# Fitting a minibinder to a PTS sugar transporter IIB subunit

How does a helical protein grip a surface where glycines, serines and threonines lie among exposed hydrophobic side chains and charged arginines? Covering the hydrophobic groups is generally favorable, but any polar group stripped of water needs a new partner. This was the problem posed by a site on the PTS sugar transporter subunit IIB from Bacillales.

Target sequence: MKTILVVCSSGLGTSLMIRLHLTSILQEIGLKAHVEQSDSSSIDLYNADLIIGARQIVAALDIAPDIERIALDSLTDKEHLRERLLASSWFQQGMGNGVDNP

Starting design, a 94-residue minibinder: PSLFQLYSDFVKVIEELLDILFDAKKGGNVDELEERLEKAEKWAYYLFDEFEEYKRNYGDDDEEIERSIEINKKEIKELIKEIKEEIKKLKRLN

Predicted complex (target, then binder):
């Protein structure tokens, strides 16, 4: 199962909005993932397959370039998140991994 | 206003403040940055008052959302301070 890491500023106050929308979208499209959250300093504690966060935060991350990132222009727009998620390589790979679905 | 709507509005203020901070670090127009900050700061303090009124009238509705709002309130204050410092740096360069 893939891990999606929601990254926000310290305190993690905005991550709940993203996490609520993300969980809803995953349920609607029938995909399963571990959804975790972290501030930008603790990202290395996770083996994330996809990182999602505010554009300004994601752009400043010092992480391996091969980890896919979604830089959101709006944290409150669920349809924006959906569009970015559906366009991601993570989503395309998740569709190809449908063998794991019961 | 619902607690979730208040939370959404706090998140939107943080989004705007992050945009202002990012533009300030890139060396944007000081007058425009100050005007944007003034508007965002007024909005933030309006929401602070709204949240206090909500808590008085309805008590604790959803503990996780209310905690997230308290965290966002602190972050908003820190972002405002950080933006003011960046603008001050820009003024010294000019």
């Amino acid at each position: 199962m893939k891990t999606i890491l929601v990254v926000c500023s310290s305190g993690l106050g905005t991550s709940l909005m993203i996490r609520l929308h993300l969980t809803s979208i995953l349920q609607e499209i029938g995909l399963k993932a571990h959804v975790e959250q972290s501030d930008s300093s603790s990202i290395d504690l996770y083996n994330a397959d996809l990182i999602i966060g505010a554009r300004q935060i994601v752009a400043a991350l010092d992480i391996a370039p091969d980890i896919e990132r979604i830089a959101l222009d709006s944290l409150t727009d669920k349809e924006h998140l959906r569009e970015r998620l559906l366009a991601s390589s993570w989503f395309q790979q998740g569709m190809g991994n449908g063998v794991d679905n019961p | 206003p619902s607690l979730f709507q208040l939370y959404s509005d706090f998140v939107k203020v943080i989004e705007e403040l992050l945009d202002i901070l990012f533009d300030a670090k890139k060396g944007g127009n000081v007058d425009e940055l100050e005007e944007r900050l003034e508007k965002a700061e007024k909005w933030a303090y309006y929401l602070f008052d709204e949240f206090e009124e909500y808590k008085r009238n309805y008590g604790d509705d959803d503990e996780e959302i209310e905690r997230s709002i308290e965290i966002n309130k602190k972050e908003i204050k820190e972002l405002i301070k950080e933006i003011k410092e960046e603008i001050k740096k820009l003024k010294r360069l000019n």

All structures and binding outcomes here were computed, so they are informed guesses rather than measurements.

In the starting model, the binder's first helix lay against target G13, T14, L16 and M17, the target loop from S74 to T76, and target R55 and Q56. Its third helix met target S9, G11, G13, T14, L16 and R19. Each trial changed the running best, initially this design, and was judged against it.

Trial 1. The K12V variant was scored, and the predicted verdict was strongly detrimental. Binder K12, in the first helix, had rested against target T76, whereas the variant could not be placed reliably on the target. Valine is short and branched, and may have lacked the reach of lysine's long, flexible chain.

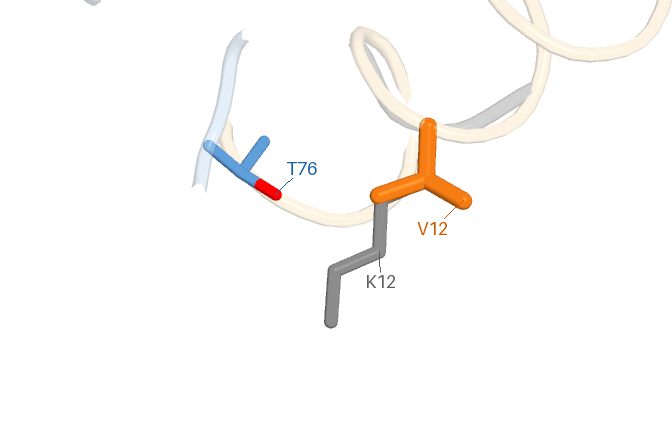
K12V is shown beside target T76 with the variant laid onto the earlier design's pose, the old side chain in gray, the new one in orange and the target in blue. In every panel, a dashed line is a polar contact in that particular model; only those that persist from model to model count as bonds in the text.

Trial 2. The variant with L18I and E75D, set against the running best, was predicted to be a far weaker binder. Binder L18 in the first helix had leaned on target Q56, and binder E75 in the third had hydrogen-bonded to target S9. No dependable binding arrangement remained. Moving a branch point or shortening an acid can upset geometry while preserving chemistry, though neither change could be blamed individually.

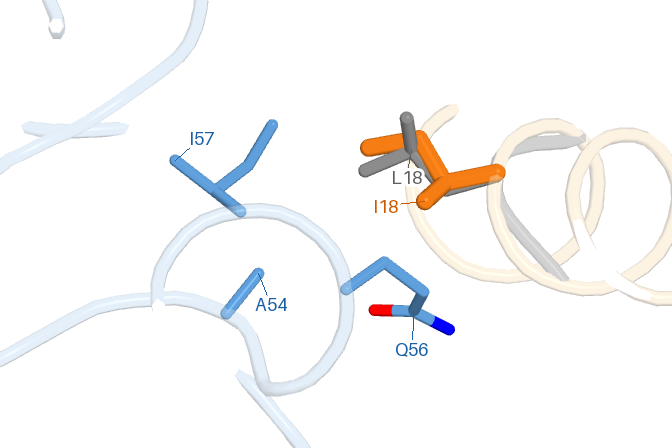
L18I is overlaid on the earlier design's pose near target A54, Q56 and I57.

Trial 3. Scoring E15S with L18F suggested poorer binding to the target. Binder E15, in the first helix, had lain against target S74 and L75 and hydrogen-bonded to the latter's backbone, while serine only grazed target L75. Phenylalanine at binder position 18 met target S9 instead of Q56. Either the loosened hold on the loop or the redirected contact could have caused the decline.

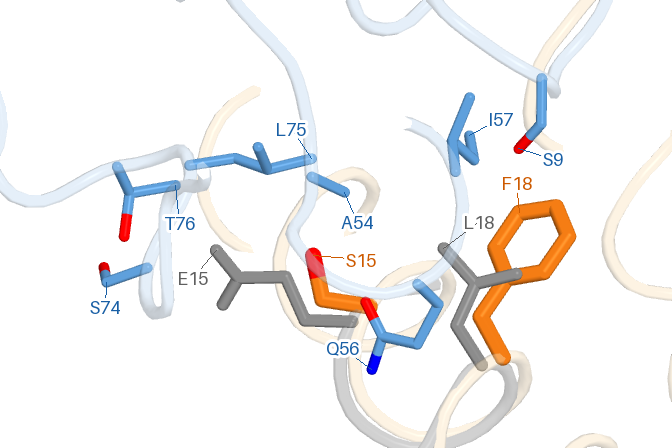
E15S and L18F appear with target residues including S9, Q56, S74 and L75.

Trial 4. The predicted interaction between the target and the variant with E64L and I71T was essentially unaffected. Both changes lay in the third helix. Leucine at binder position 64 kept the contact with target L16 but gave up a salt bridge to target R19, while threonine at 71 covered target G11 and G13 as isoleucine had. The salt bridge appeared dispensable in this pairing, but neither change was retained.

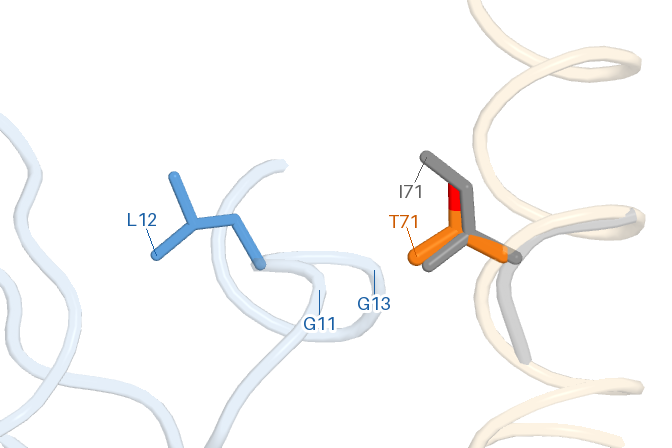
I71T is drawn with target G11, L12 and G13.

Trial 5. With K12T and S68L, the complex was predicted to hold together far less tightly than that of the running best. Binder K12 had contacted target T76, and binder S68 in the third helix had just brushed target G13 and L16. The variant's position on the target was uncertain. As in trial 1, a short branched residue had replaced the lysine, but leucine might also have crowded the target near G13.

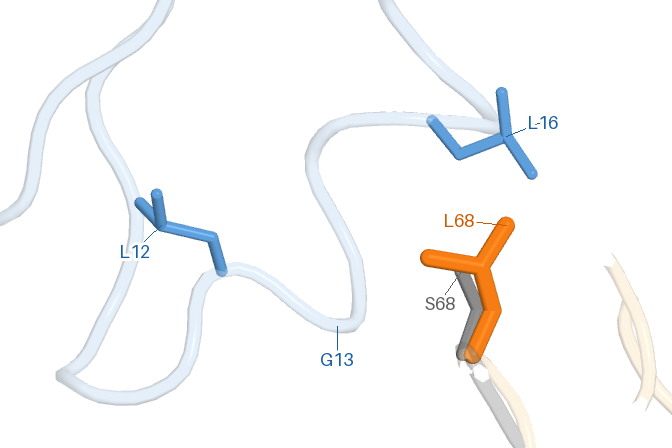
S68L is superimposed on the earlier design's pose beside target L12, G13 and L16.

Trial 6. In simulations of the complex, the E75L variant bound far less favorably than the running best. Binder E75 had formed a hydrogen bond with target S9, which a leucine side chain cannot do, and no convincing complex emerged. This single change suggested that the site needed a polar partner there. Trial 2 was consistent with length mattering as well.

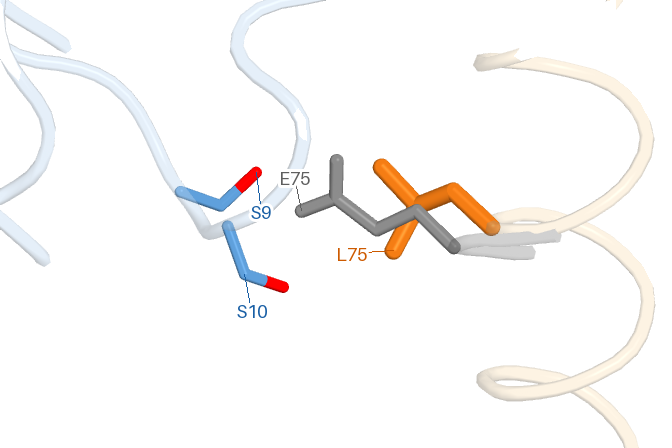
The binder's E75L change is shown with target S9 and S10.

Trial 7. The F22I variant was scored, and the computed verdict was inconsequential. At binder position 22 in the first helix, isoleucine sat against target Q56 as phenylalanine had. An aromatic ring was apparently unnecessary for that contact, and with nothing gained, F22 stayed.

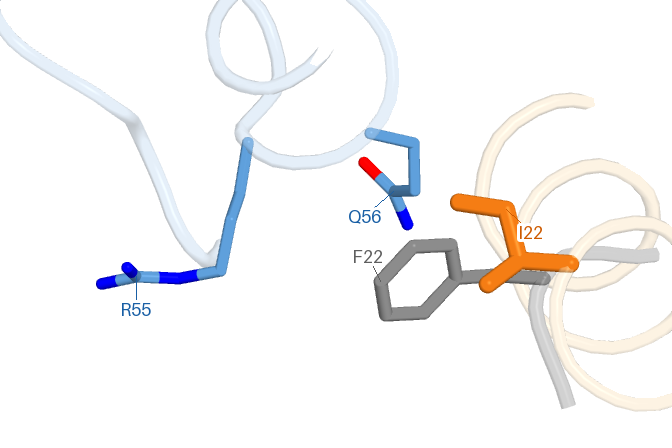
F22I appears beside target R55 and Q56.

Trial 8. The variant with E64L and S68R, set against the running best, was a weaker predicted binder. Arginine at binder position 68 settled against target L16, which serine had only brushed. Leucine at 64 lost the salt bridge to target R19 and scarcely reached L16. Since E64L had been tolerated in trial 4, the pairing may have been the trouble: it removed a negative charge and added a positive one near a target arginine.

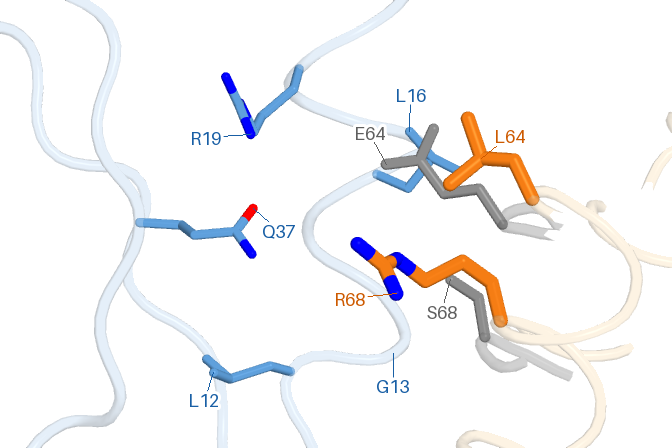
S68R and E64L are drawn with target residues including G13, L16 and R19.

Trial 9. Scoring I71A suggested better binding to the target. Binder I71 had pressed on target G11 and G13, whereas alanine made only glancing contact with them, so the contacts alone did not explain the gain. Glycines leave the backbone exposed, and a smaller side chain may have let the third helix sit more comfortably against it. I71A was carried forward in the new running best.

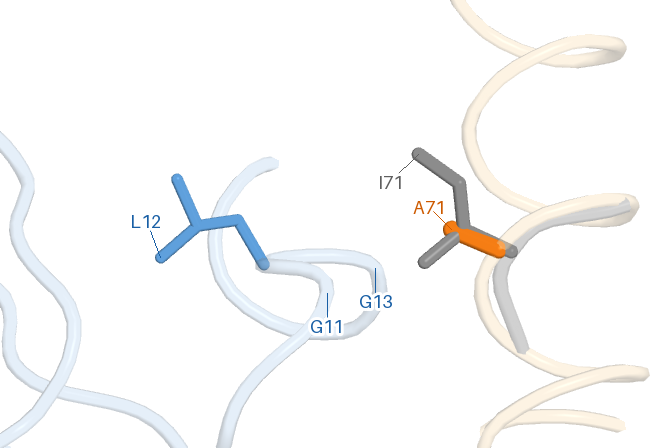
I71A is shown alongside target G11, L12 and G13.

Trial 10. The modelled interaction between the target and the variant with V11L and D19L suffered greatly. Binder V11 had nestled among target T14, M17, L75 and T76, and leucine there missed L75. Binder D19 had made a salt bridge to target R55 and a hydrogen bond to Q56, while its replacement merely skimmed Q56. Binder K12 and L18 also lost their respective contacts with target T76 and Q56, suggesting that extra bulk, lost polar pairing or both had unseated the first helix.

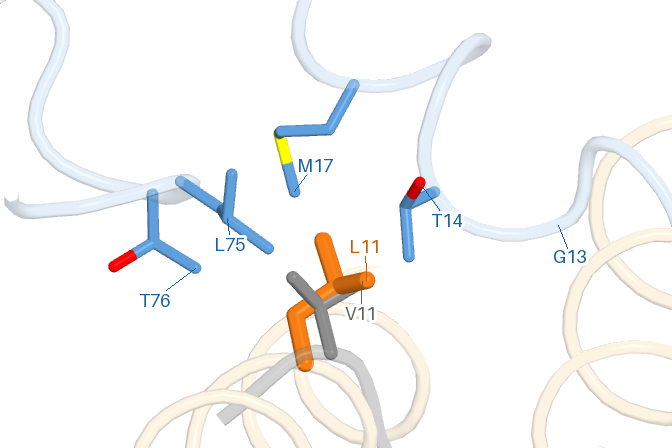
V11L appears among target G13, T14, M17, L75 and T76.

Trial 11. With K12Y and S68R, the complex was expected to be much less tight than that of the running best. Binder K12 had lain on target T76 and binder S68 had lightly touched target G13 and L16, but the new model was too uncertain to read contacts from. Each position had already featured in unfavorable trials, so either change could have contributed.

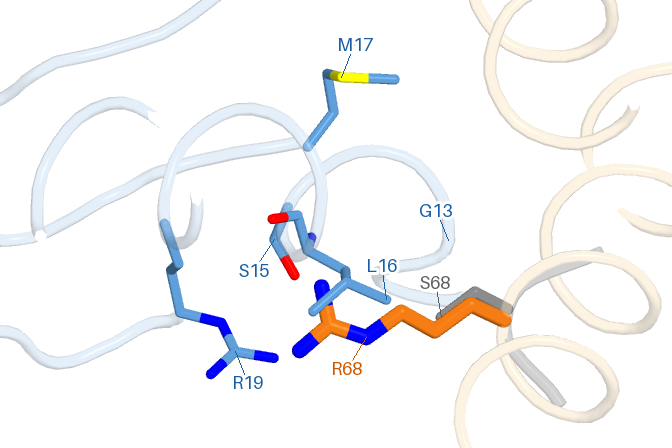
S68R is laid onto the earlier design's pose near target residues including G13, L16 and R19.

Trial 12. In simulations, the variant with D60N and A71I bound about as favorably as the running best. Binder position 60, in a loop, had no lasting target contact as either residue. Isoleucine at 71 restored fuller contact with target G11 and G13. Reversing trial 9 might have been expected to hurt, and the contacts did not explain why it did not. D60N may have compensated, or the preference for alanine may have been fragile. The running best kept D60 and A71.

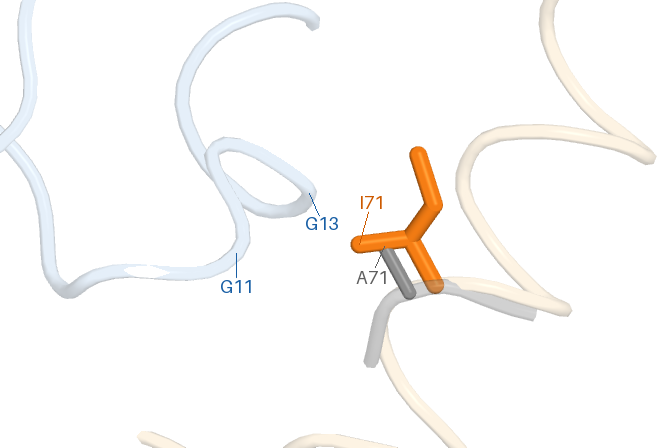
A71I is drawn next to target G11 and G13.

Trial 13. The variant with I14V and F22W was scored, and the predicted verdict was beneficial. Valine at binder position 14, in the first helix, preserved the contact with target T14. Tryptophan at 22 kept target Q56 and also reached A59. The broader ring offered a plausible explanation, although the smaller valine could have helped too. Both changes joined the running best.

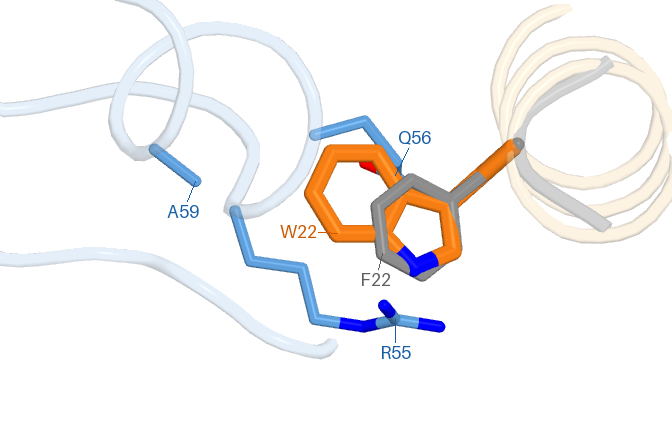
F22W is shown with target R55, Q56 and A59.

Trial 14. The E15N variant, set against the running best, was predicted to be a much weaker binder. Binder E15 had still rested on target S74 and L75, though without its original backbone hydrogen bond. With asparagine, no trustworthy placement was found. Lost reach or charge might have mattered in this background, but there were no reliable new contacts to show how.

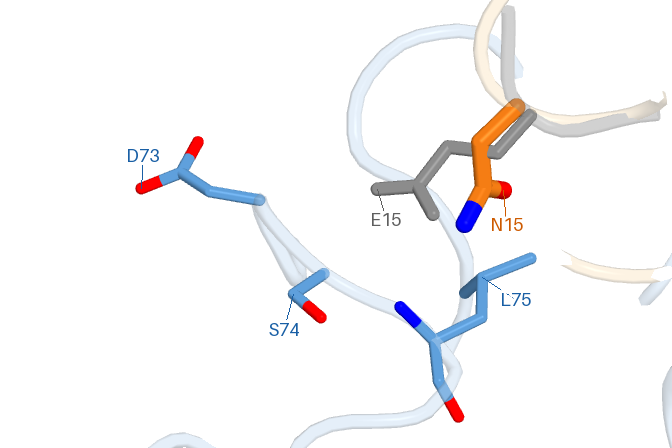
E15N is overlaid on the earlier design's pose beside target D73, S74 and L75.

Trial 15. Scoring E15N with E66R suggested better binding to the target. Binder N15 gave up glutamate's packing against target S74, kept that against target L75, and hydrogen-bonded to the backbone of target D73 and L75. An amide can both donate and accept hydrogen bonds, which suits an exposed loop backbone. Binder position 66, in the third helix, made no consistent target contact before or after. E66R alone separated this variant from the previous one, so it presumably acted indirectly, in a way the contacts did not reveal. The pair was carried forward.

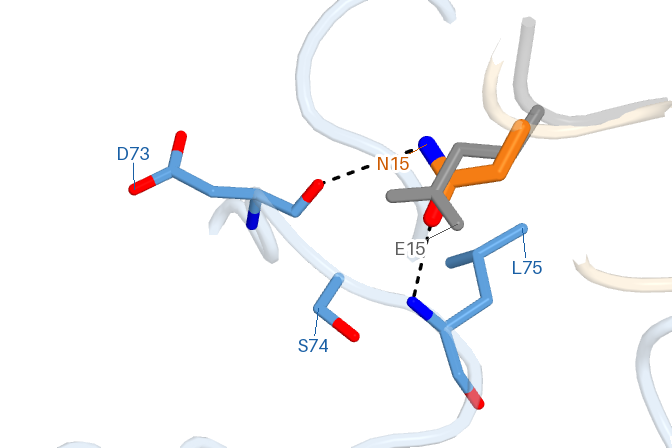
E15N appears with target D73, S74 and L75.

Trial 16. The computed interaction between the target and the variant with S68A and R92A suffered. Binder S68 by then sat against target G13, and alanine kept that contact while adding target L16. Binder position 92, late in the third helix, had no regular target contact in either form. The contacts did not account for the decline, which might have reflected the lost hydroxyl or the lost charge.

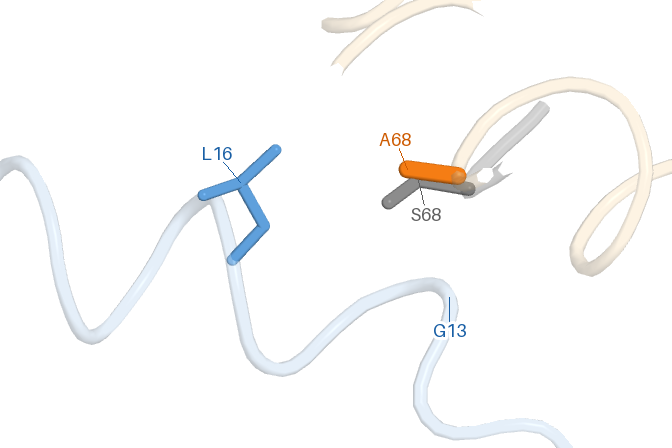
S68A is drawn beside target G13 and L16.

Trial 17. With L18K and S68R, the complex was predicted to be far less tight than that of the running best. Binder L18 had contacted target Q56 and binder S68 had contacted target G13, but the variant found no well-defined position. Both changes brought long, positively charged side chains to a site bearing arginines, so repulsion or crowding was plausible. Neither was retained.

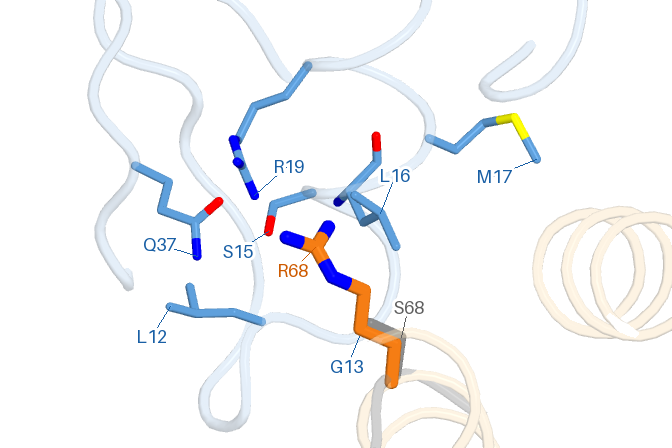
S68R is superimposed on the earlier design's pose among target residues including G13, L16, R19 and Q37.

The overall best was the design from trial 15, which carried I14V, E15N, F22W, E66R and I71A. It was predicted to bind far better than the starting design, and its interface was modelled with confidence.

Final sequence: PSLFQLYSDFVKVVNELLDILWDAKKGGNVDELEERLEKAEKWAYYLFDEFEEYKRNYGDDDEEIRRSIEANKKEIKELIKEIKEEIKKLKRLN

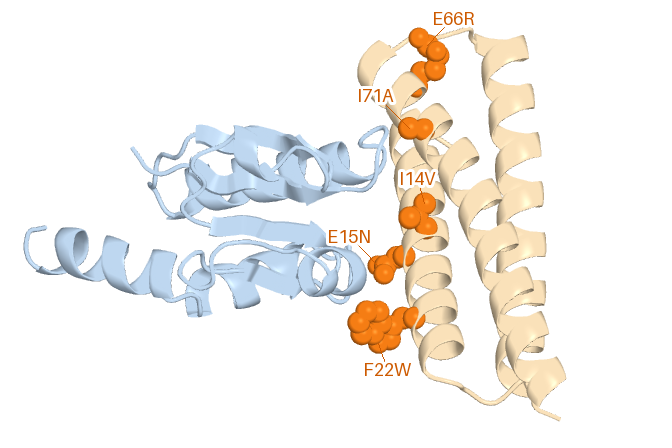
The whole final complex is shown with the target in pale blue, the binder in pale orange and the side chains that differ from the start as orange spheres.

Along the binder's first helix, the predictions favored hydrophobic packing interspersed with polar anchors. Binder F4 and Y7 covered target M17, with Y7 also hydrogen-bonding to the target backbone, though neither was varied. The best design had compact valines at 11 and 14 against target T14, a long lysine at 12 on target T76, leucine at 18 on target Q56, and aspartate at 19 paired with target R55. Position 22 tolerated isoleucine, and a broad tryptophan reaching target A59 was favored together with I14V. At 15, an amide bonding to the target's loop backbone was favored only alongside E66R.

Along the third helix, the predictions favored glutamate at 75 for target S9 and small residues facing the target's glycines: serine at 68 and, less certainly, alanine at 71. Binder N72 lay on target G13 but was untested, and the salt bridge from binder E64 to target R19 seemed optional in one pairing. The clearest things to avoid were valine at binder position 12, leucine at 75 and E15N by itself. On the evidence of combined changes only, the predictions also disfavored bulky residues at 68, replacing L18, and enlarging V11 while removing the acid at 19.